Sequence Changes in a Nanobody Directed at the Ribonuclease VapC

The target was the ribonuclease VapC from Ruania, possibly one domain of the full sequence: MIVVDTNVLSEPLRPSPDPLVLAWLAGHQQQIALTTISIAELLYGARRLPKGRGQSHLLAAIDQLVESAADRLYDFDRAAAASYASLRSERDRAGQPGATEDLMIAGICRVHHASLATRNGRDFLGCGLQLIDPWSPHTTQP

The binder was a nanobody of 113 residues, with this starting sequence: QVQLVESGGGLVQPGRSLRLSCAASGYDFSDLSTAWYRQAPGKQRELVASISTNGGTYYADSVKGRFTISRDNGKNTVYLQMNSLKPEDTAVYYCNVAILPYWGQGTQVTVSS

Residues are numbered sequentially along each chain. The target surface considered here combines helical residues (Leu9 to Leu13, Pro19 to Gln29 and Gly54 to Ala69), a loop at Arg14 to Pro17, and strand residues Ile32 to Leu34. Much of it is nonpolar, with polar groups such as His57, Gln64 and Ser68 among the aliphatic side chains. Both the structures and the outcomes below were computed, not measured in an experiment. The starting design, the first reference, had no reliably predicted placement on the target.

1. The first mutant carried isoleucine 99 to asparagine, in CDR3. It underperformed the reference in silico, and the starting design was kept. The substitution exchanged a nonpolar side chain for a polar one, but neither version had a dependable predicted placement, so contacts cannot explain the loss.

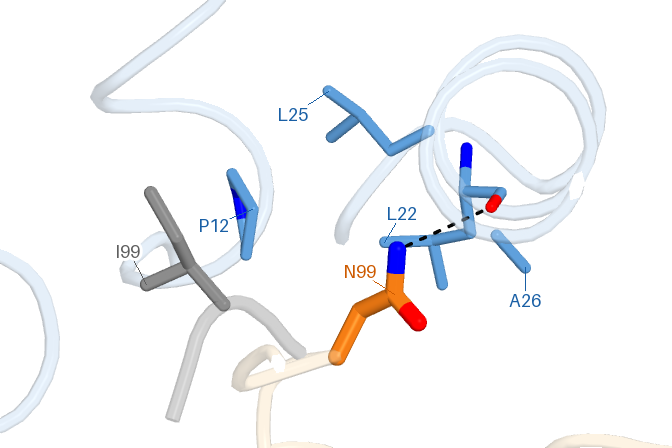
Isoleucine 99 to asparagine, with the old side chain gray, the new one orange and target residues Pro12, Leu22, Leu25 and Ala26 blue; the old binder is laid onto the new pose. Throughout, dashed lines are the polar contacts of just the one model drawn; only those that persist from model to model count as bonds in the text.

2. The next mutant combined leucine 32 to methionine in CDR1 with proline 101 to histidine in CDR3. Its predicted binding was about equal to that of the reference, which stayed in place. Neither residue had a trustworthy contact before or after, so the structures give no reason for the result.

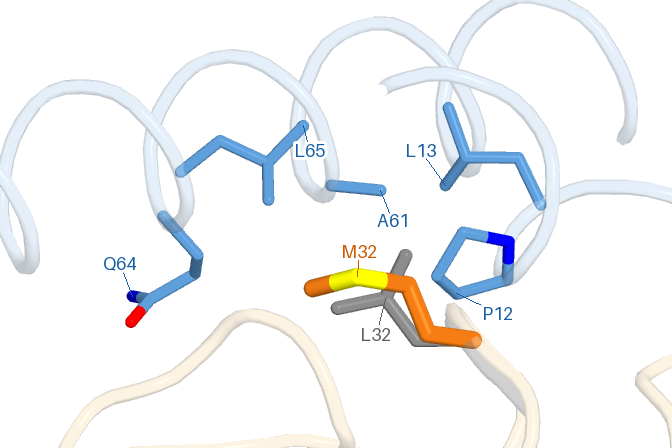
Leucine 32 to methionine, near target residues Pro12, Leu13, Ala61, Gln64 and Leu65.

3. Aspartate 31 to tyrosine, in CDR1, was tested alone. The mutant was expected to be a far stronger binder and became the reference. Asp31 had no reliable contact; Tyr31 lay against the target's His57, Ala60, Ala61 and Gln64. An aromatic ring probably suits this partly nonpolar helix better than a small charged group.

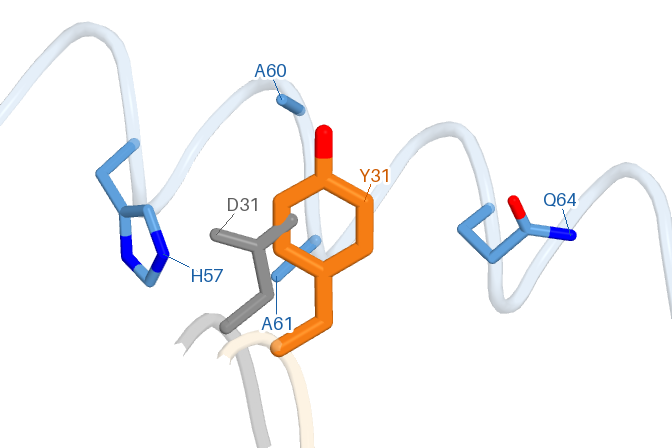
Aspartate 31 to tyrosine, with target residues His57, Ala60, Ala61 and Gln64.

4. This mutant joined tyrosine 31 to histidine with isoleucine 99 to phenylalanine. A loss was predicted, and the Tyr31 design remained the reference. His31 still touched His57, Ala60 and Ala61 and hydrogen-bonded to Gln64. Phe99 reached Leu9, Leu25, Gln29, Ile32, Leu34 and Leu65, where Ile99 had met only Leu25 and Ile32. The contacts therefore do not account for the loss.

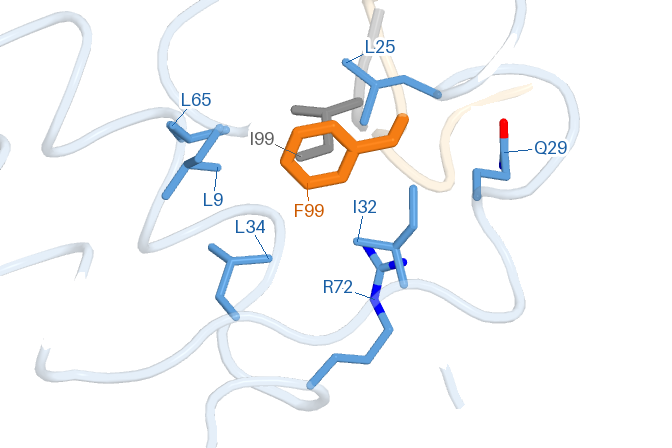
Isoleucine 99 to phenylalanine, with target residues including Leu9, Leu25, Ile32, Leu34 and Leu65.

5. Three CDR1 substitutions came together: tyrosine 27 to asparagine, serine 30 to tyrosine and tyrosine 31 to isoleucine. They were expected to hurt binding severely, and the reference was unchanged. In the reference, Tyr27 touched Gln64, Ser30 hydrogen-bonded to His57, and Tyr31 covered the helix from His57 to Gln64. None of the replacements had a reliable contact. Loss of the aromatic ring at 31 may have contributed, but the three effects cannot be separated.

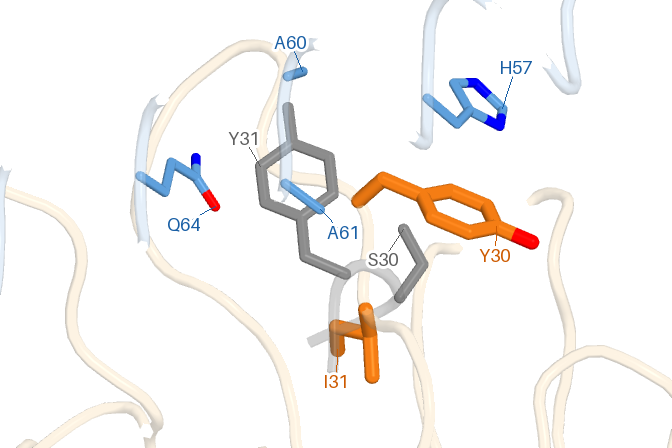
Serine 30 to tyrosine and tyrosine 31 to isoleucine, beside target residues His57, Ala60, Ala61 and Gln64.

6. Tyrosine 27 to tryptophan was paired with serine 52 to leucine, in CDR2. The mutant greatly underperformed in silico, leaving the reference as it was. Trp27 met His57 and Ala61, but Leu52 touched only Ser16, whereas the side chain of Ser52 had hydrogen-bonded to the backbone of Pro15 and rested on Pro15 and Pro17. The binder also shifted, and Tyr31 left Ala60 and Ala61 for the target's Arg53 and Gly54. Leucine cannot replace serine's side-chain hydrogen bond, a possible part of the cost.

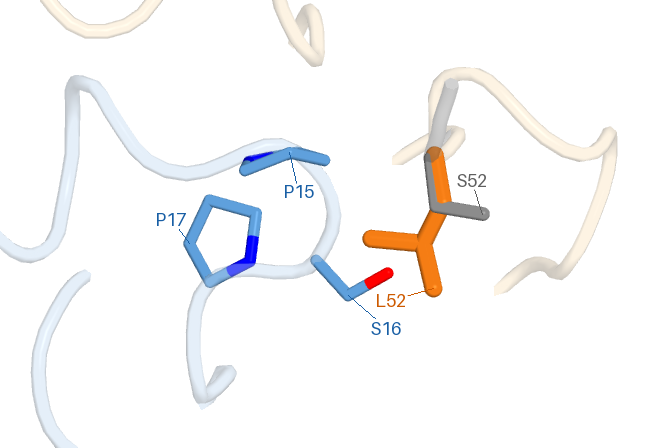
Serine 52 to leucine, with target residues Pro15, Ser16 and Pro17; the old binder is laid onto the new pose.

7. Serine 33 to threonine and asparagine 54 to aspartate were made together, in CDR1 and CDR2. No real change in binding was predicted, and the reference was retained. Thr33 kept both hydrogen bonds to the backbone of Pro12 and its contact with Leu22, exchanging Pro12 packing for Pro17. Residue 54 stayed against Pro15. Elsewhere, Tyr102 lost a hydrogen bond to the backbone of Ser68. The largely preserved contacts are consistent with the small effect.

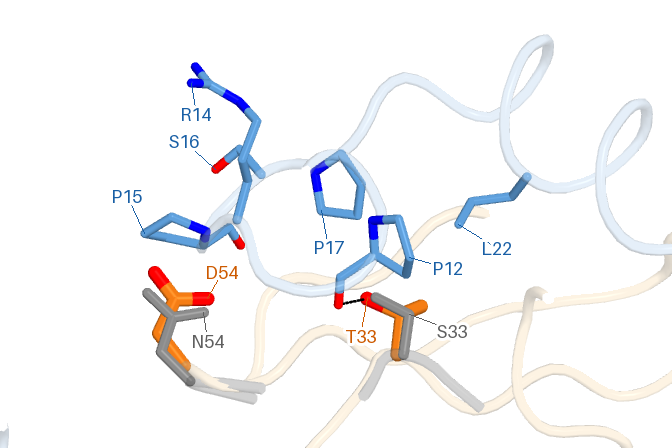
Serine 33 to threonine and asparagine 54 to aspartate, near target residues Pro12, Pro15, Pro17 and Leu22.

8. This mutant combined threonine 53 to arginine in CDR2 with isoleucine 99 to asparagine and proline 101 to phenylalanine in CDR3. It outperformed the reference in silico and replaced it. The binder shifted: residue 53 moved from Leu13 to Pro15, forming a backbone-to-backbone hydrogen bond there, and Asn99 settled on Leu65. Pro101 had touched Gln29 and Arg72; Phe101 met Leu34, Leu65, Ser68, Ala69 and Arg72. That wider aromatic contact may have helped, though no substitution was isolated.

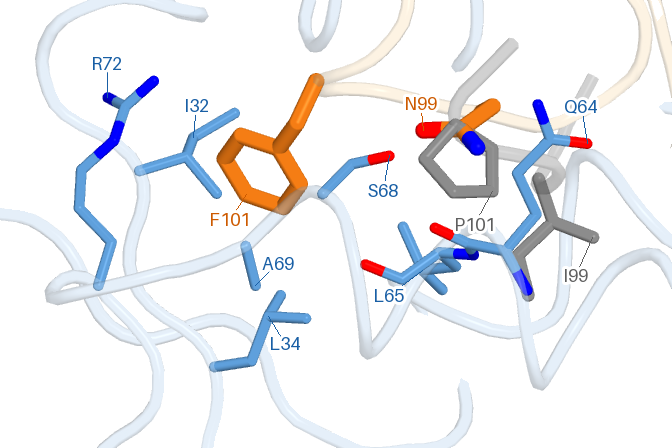
Isoleucine 99 to asparagine and proline 101 to phenylalanine, with target residues including Leu34, Leu65, Ser68, Ala69 and Arg72; the old binder is laid onto the new pose.

9. Serine 33 to arginine was joined to phenylalanine 101 to methionine. A large loss was predicted, so the reference carried forward. Ser33 had used its side chain to hydrogen-bond to the backbone of Pro15 and had touched Pro17, while Phe101 covered Leu34 to Arg72. Neither replacement had a reliable contact. Arginine's bulk and charge may have suited the site at 33 poorly, but methionine 101 could equally have been responsible.

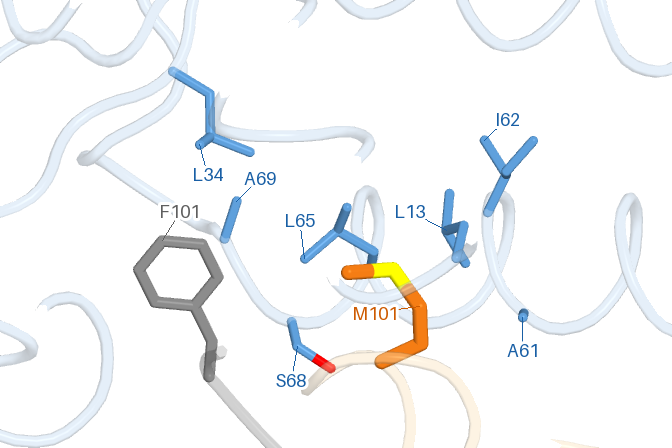
Phenylalanine 101 to methionine, near target residues Leu34, Leu65, Ser68 and Ala69; the mutant is laid onto the earlier design's pose.

10. Leucine 32 to phenylalanine was the only substitution here. The mutant was expected to be a weaker binder, and Leu32 stayed in the reference. Leu32 had rested on Leu13; Phe32 met Ala61 and Gln64 in a shifted placement. Val2 lost its backbone hydrogen bond to Gln64, and Tyr31 left the target's Arg53 for Leu13 and Leu58. In this sequence, the larger ring may have fitted only by displacing its neighbours.

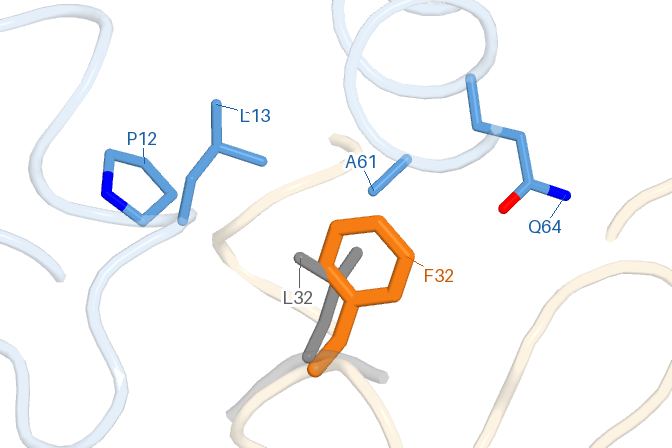
Leucine 32 to phenylalanine, with target residues Pro12, Leu13, Ala61 and Gln64; the old binder is laid onto the new pose.

11. Two CDR2 substitutions were paired: arginine 53 to phenylalanine and tyrosine 58 to methionine. Together they were expected to hurt badly, and the reference stood. Phe53 still touched Pro15 but lost the backbone-to-backbone hydrogen bond, while Met58 remained on Pro19. Also lost were the backbone hydrogen bond from Asp28 to His57 and the side-chain bond from Gln44 to the backbone of Gly27. These losses fit the direction of the result but do not assign it to either substitution.

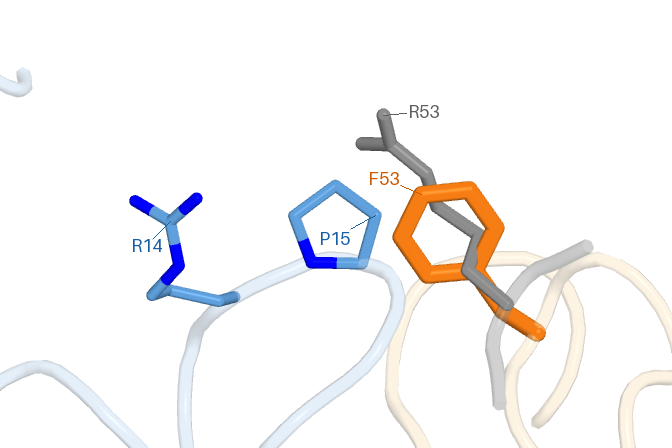
Arginine 53 to phenylalanine, with target residues Arg14 and Pro15.

12. Aspartate 28 to serine, in CDR1, accompanied leucine 100 to phenylalanine, in CDR3. A gain was predicted, and this mutant became the reference. Ser28 kept the contacts of Asp28 with His57. Leu100 had touched Leu25 and Leu65 and made a backbone hydrogen bond to Gln29; Phe100 gave up that bond but met Pro12, Leu22, Leu25 and Ala26. Its larger nonpolar surface plausibly suited this pocket, although neither substitution was tested alone.

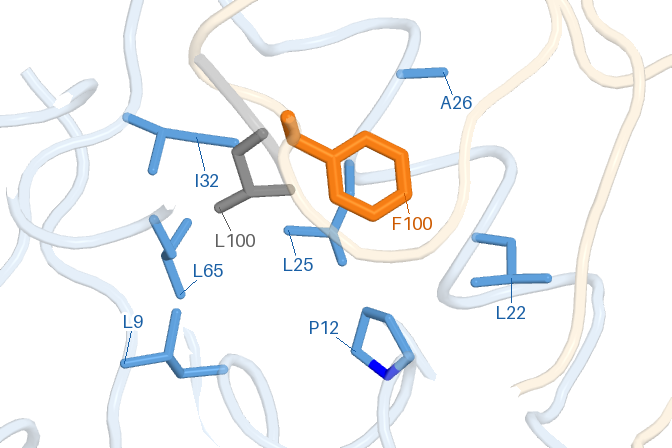
Leucine 100 to phenylalanine, with target residues including Pro12, Leu22, Leu25 and Ala26.

13. Serine 33 to tyrosine was combined with asparagine 99 to serine. The pair underperformed by a wide margin in silico and was not kept. Tyr33 met Pro17 and Leu22 but lost the hydrogen bond to the backbone of Pro15. Ser99 touched Pro12 in place of Leu65 and Ser68. The binder shifted, costing Tyr31 its contacts with the target's Arg53 and Gly54. Tyrosine's size may have forced some of this movement, but the pair leaves that unresolved.

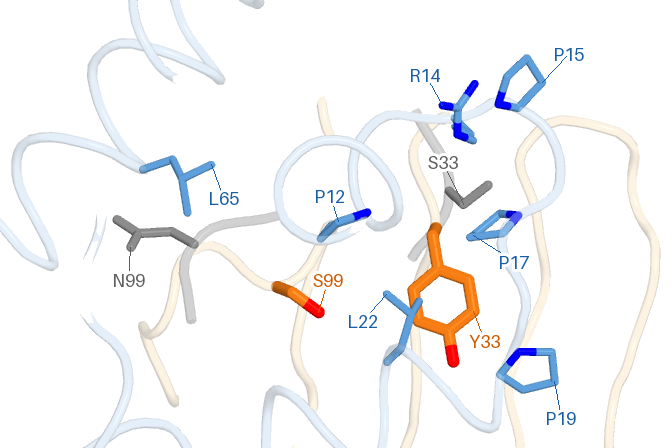
Serine 33 to tyrosine and asparagine 99 to serine, near target residues Pro12, Pro15, Pro17, Leu22 and Leu65.

14. Serine 50 to glycine, tyrosine 58 to histidine and asparagine 99 to glycine were introduced together. The mutant was expected to be a much weaker binder, and the reference persisted. Ser50 had made only slight contact with Leu22, and His58 stayed on Pro19. Gly99, without a side chain, lost Leu65 and the hydrogen bond to Ser68, forming a backbone-to-backbone bond with Ala26 instead. The binder shifted as well, so the separate contributions remain unknown.

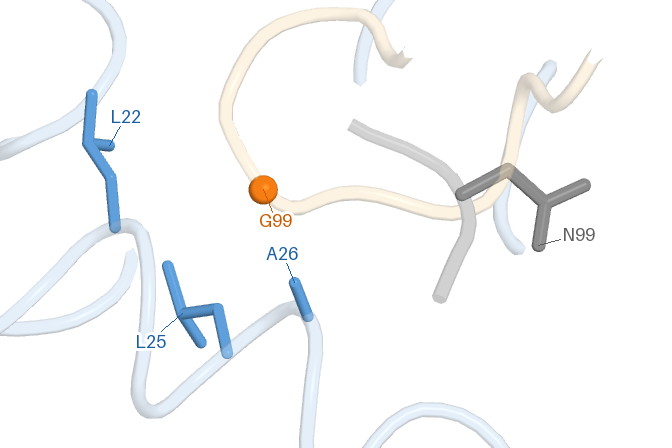
Asparagine 99 to glycine, with target residues Leu22, Leu25 and Ala26; the old binder is laid onto the new pose.

15. Leucine 32 to phenylalanine was tested with serine 33 to threonine. This mutant was predicted to bind better and became the reference. Phe32 kept Leu13 and added His57, Leu58 and Ala61, a broader contact that may explain part of the gain. Thr33 stayed on Pro17 but lost the side-chain hydrogen bond to the backbone of Pro15. Phenylalanine 32 had been unfavourable alone in an earlier sequence, so its effect appears to depend on its surroundings.

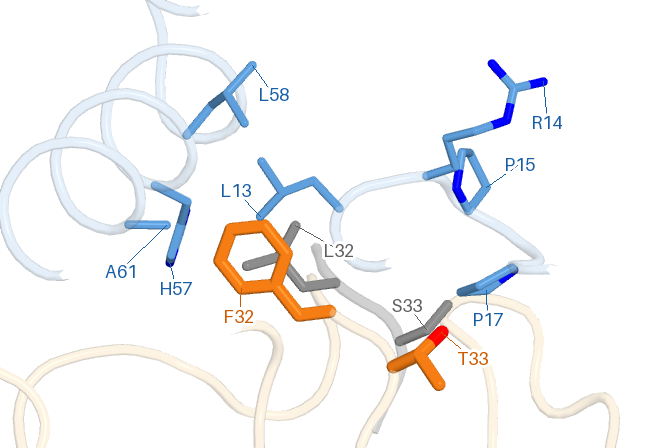
Leucine 32 to phenylalanine and serine 33 to threonine, with target residues including Leu13, Pro17, His57, Leu58 and Ala61.

16. Phenylalanine 32 to tryptophan was paired with asparagine 99 to aspartate. A loss was predicted, and the reference did not change. Trp32 gained Pro12 but lost His57 and Leu58. Asp99 kept its hydrogen bond to Ser68 but no longer touched Leu65; a negative charge is probably less welcome beside that leucine. Tyr31 also moved from Gly54 towards Leu13 and Ala61, and the two substitutions were not separated.

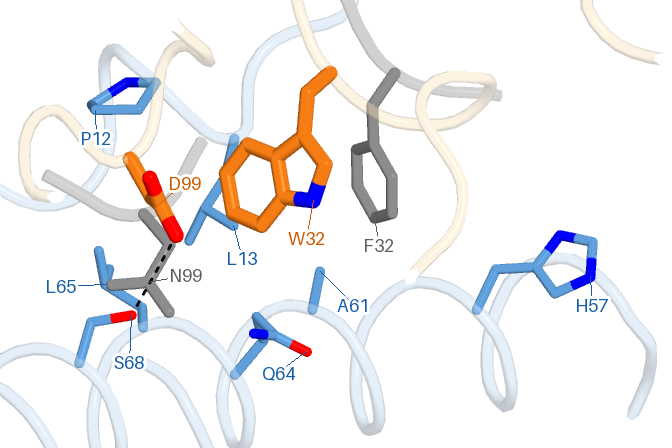
Phenylalanine 32 to tryptophan and asparagine 99 to aspartate, near target residues Leu13, His57, Ala61, Leu65 and Ser68.

17. Three CDR3 substitutions were combined: alanine 98 to valine, phenylalanine 100 to tyrosine and phenylalanine 101 to tryptophan. The mutant underperformed in silico, and the reference was kept. Val98 added Leu13 to the existing contact with Pro12, and Trp101 added Leu9 and hydrogen bonds to Gln29 and the backbone of Ile32. Tyr100, however, lost Leu22 and Ala26, and Asn99 lost Leu65. The added polar group at 100 may have been unfavourable in a nonpolar pocket.

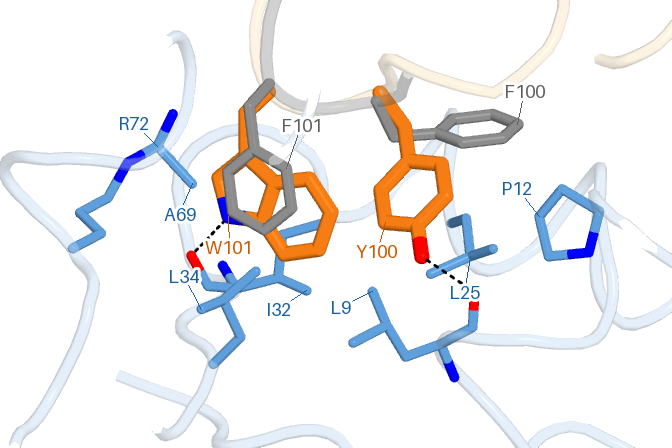
Phenylalanine 100 to tyrosine and phenylalanine 101 to tryptophan, with target residues including Leu9, Pro12, Leu25, Ile32 and Leu34.

18. Asparagine 99 to serine was joined to phenylalanine 101 to leucine. A large loss was predicted, and the reference again stayed. Leu101 kept Leu65 and Ser68 but lost Ile32, Leu34, Ala69 and Arg72, as might be expected of a smaller, non-aromatic side chain. Ser99 exchanged Leu65 and Ser68 for Leu22, Leu25 and Ala26. The binder shifted too, so the loss belongs to the pair.

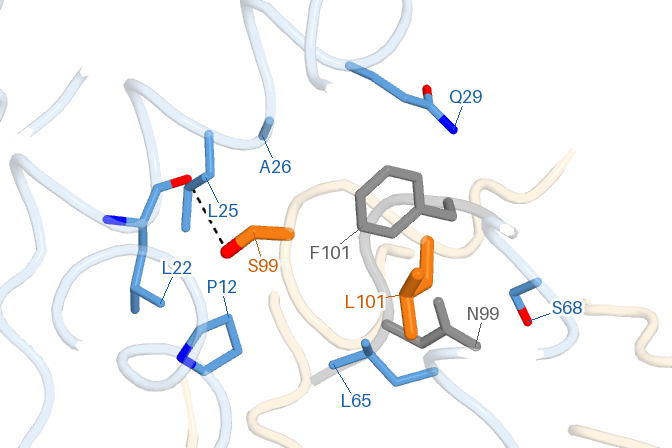
Asparagine 99 to serine and phenylalanine 101 to leucine, with target residues including Leu22, Leu25, Ala26, Leu65 and Ser68.

The best design overall was the mutant from paragraph 15, predicted to be far better than the starting design and to have a confident interface: QVQLVESGGGLVQPGRSLRLSCAASGYSFSYFTTAWYRQAPGKQRELVASISRNGGTYYADSVKGRFTISRDNGKNTVYLQMNSLKPEDTAVYYCNVANFFYWGQGTQVTVSS

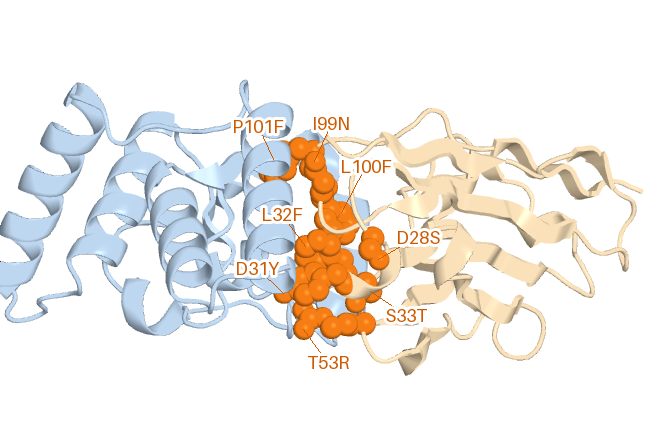
The whole final complex, with the target pale blue, the binder pale orange and the side chains that differ from the start shown as orange spheres.

The predictions favored a binder that covers the target's nonpolar helices and strand with aromatic side chains and keeps a few polar contacts at the edges. Tyrosine 31 had the clearest support, having been tested alone; histidine and isoleucine there appeared only in losing combinations. Phenylalanine was favored at 100, against Pro12, Leu22, Leu25 and Ala26, and at 101, against Ile32, Leu34, Leu65 and Ala69. Methionine, leucine and tryptophan at 101 all occurred in weaker predicted mutants, so contact number alone was a poor guide.

At 32, phenylalanine was favored alongside threonine 33, but not alone in the earlier sequence. Position 33 seemed to need a small side chain near Pro17, since arginine and tyrosine accompanied large losses. Asparagine 99 was favored only within the later designs, where it joined Leu65 to Ser68; serine, glycine and aspartate all came with losses. Arginine 53, bonded through its backbone to Pro15, and tyrosine 58, on Pro19, were worth keeping, though their replacements were tested only together or in other combinations. The predictions advise against charge or excess bulk at 33, loss of the aromatic ring at 31 or 101, and judging any substitution apart from its neighbours.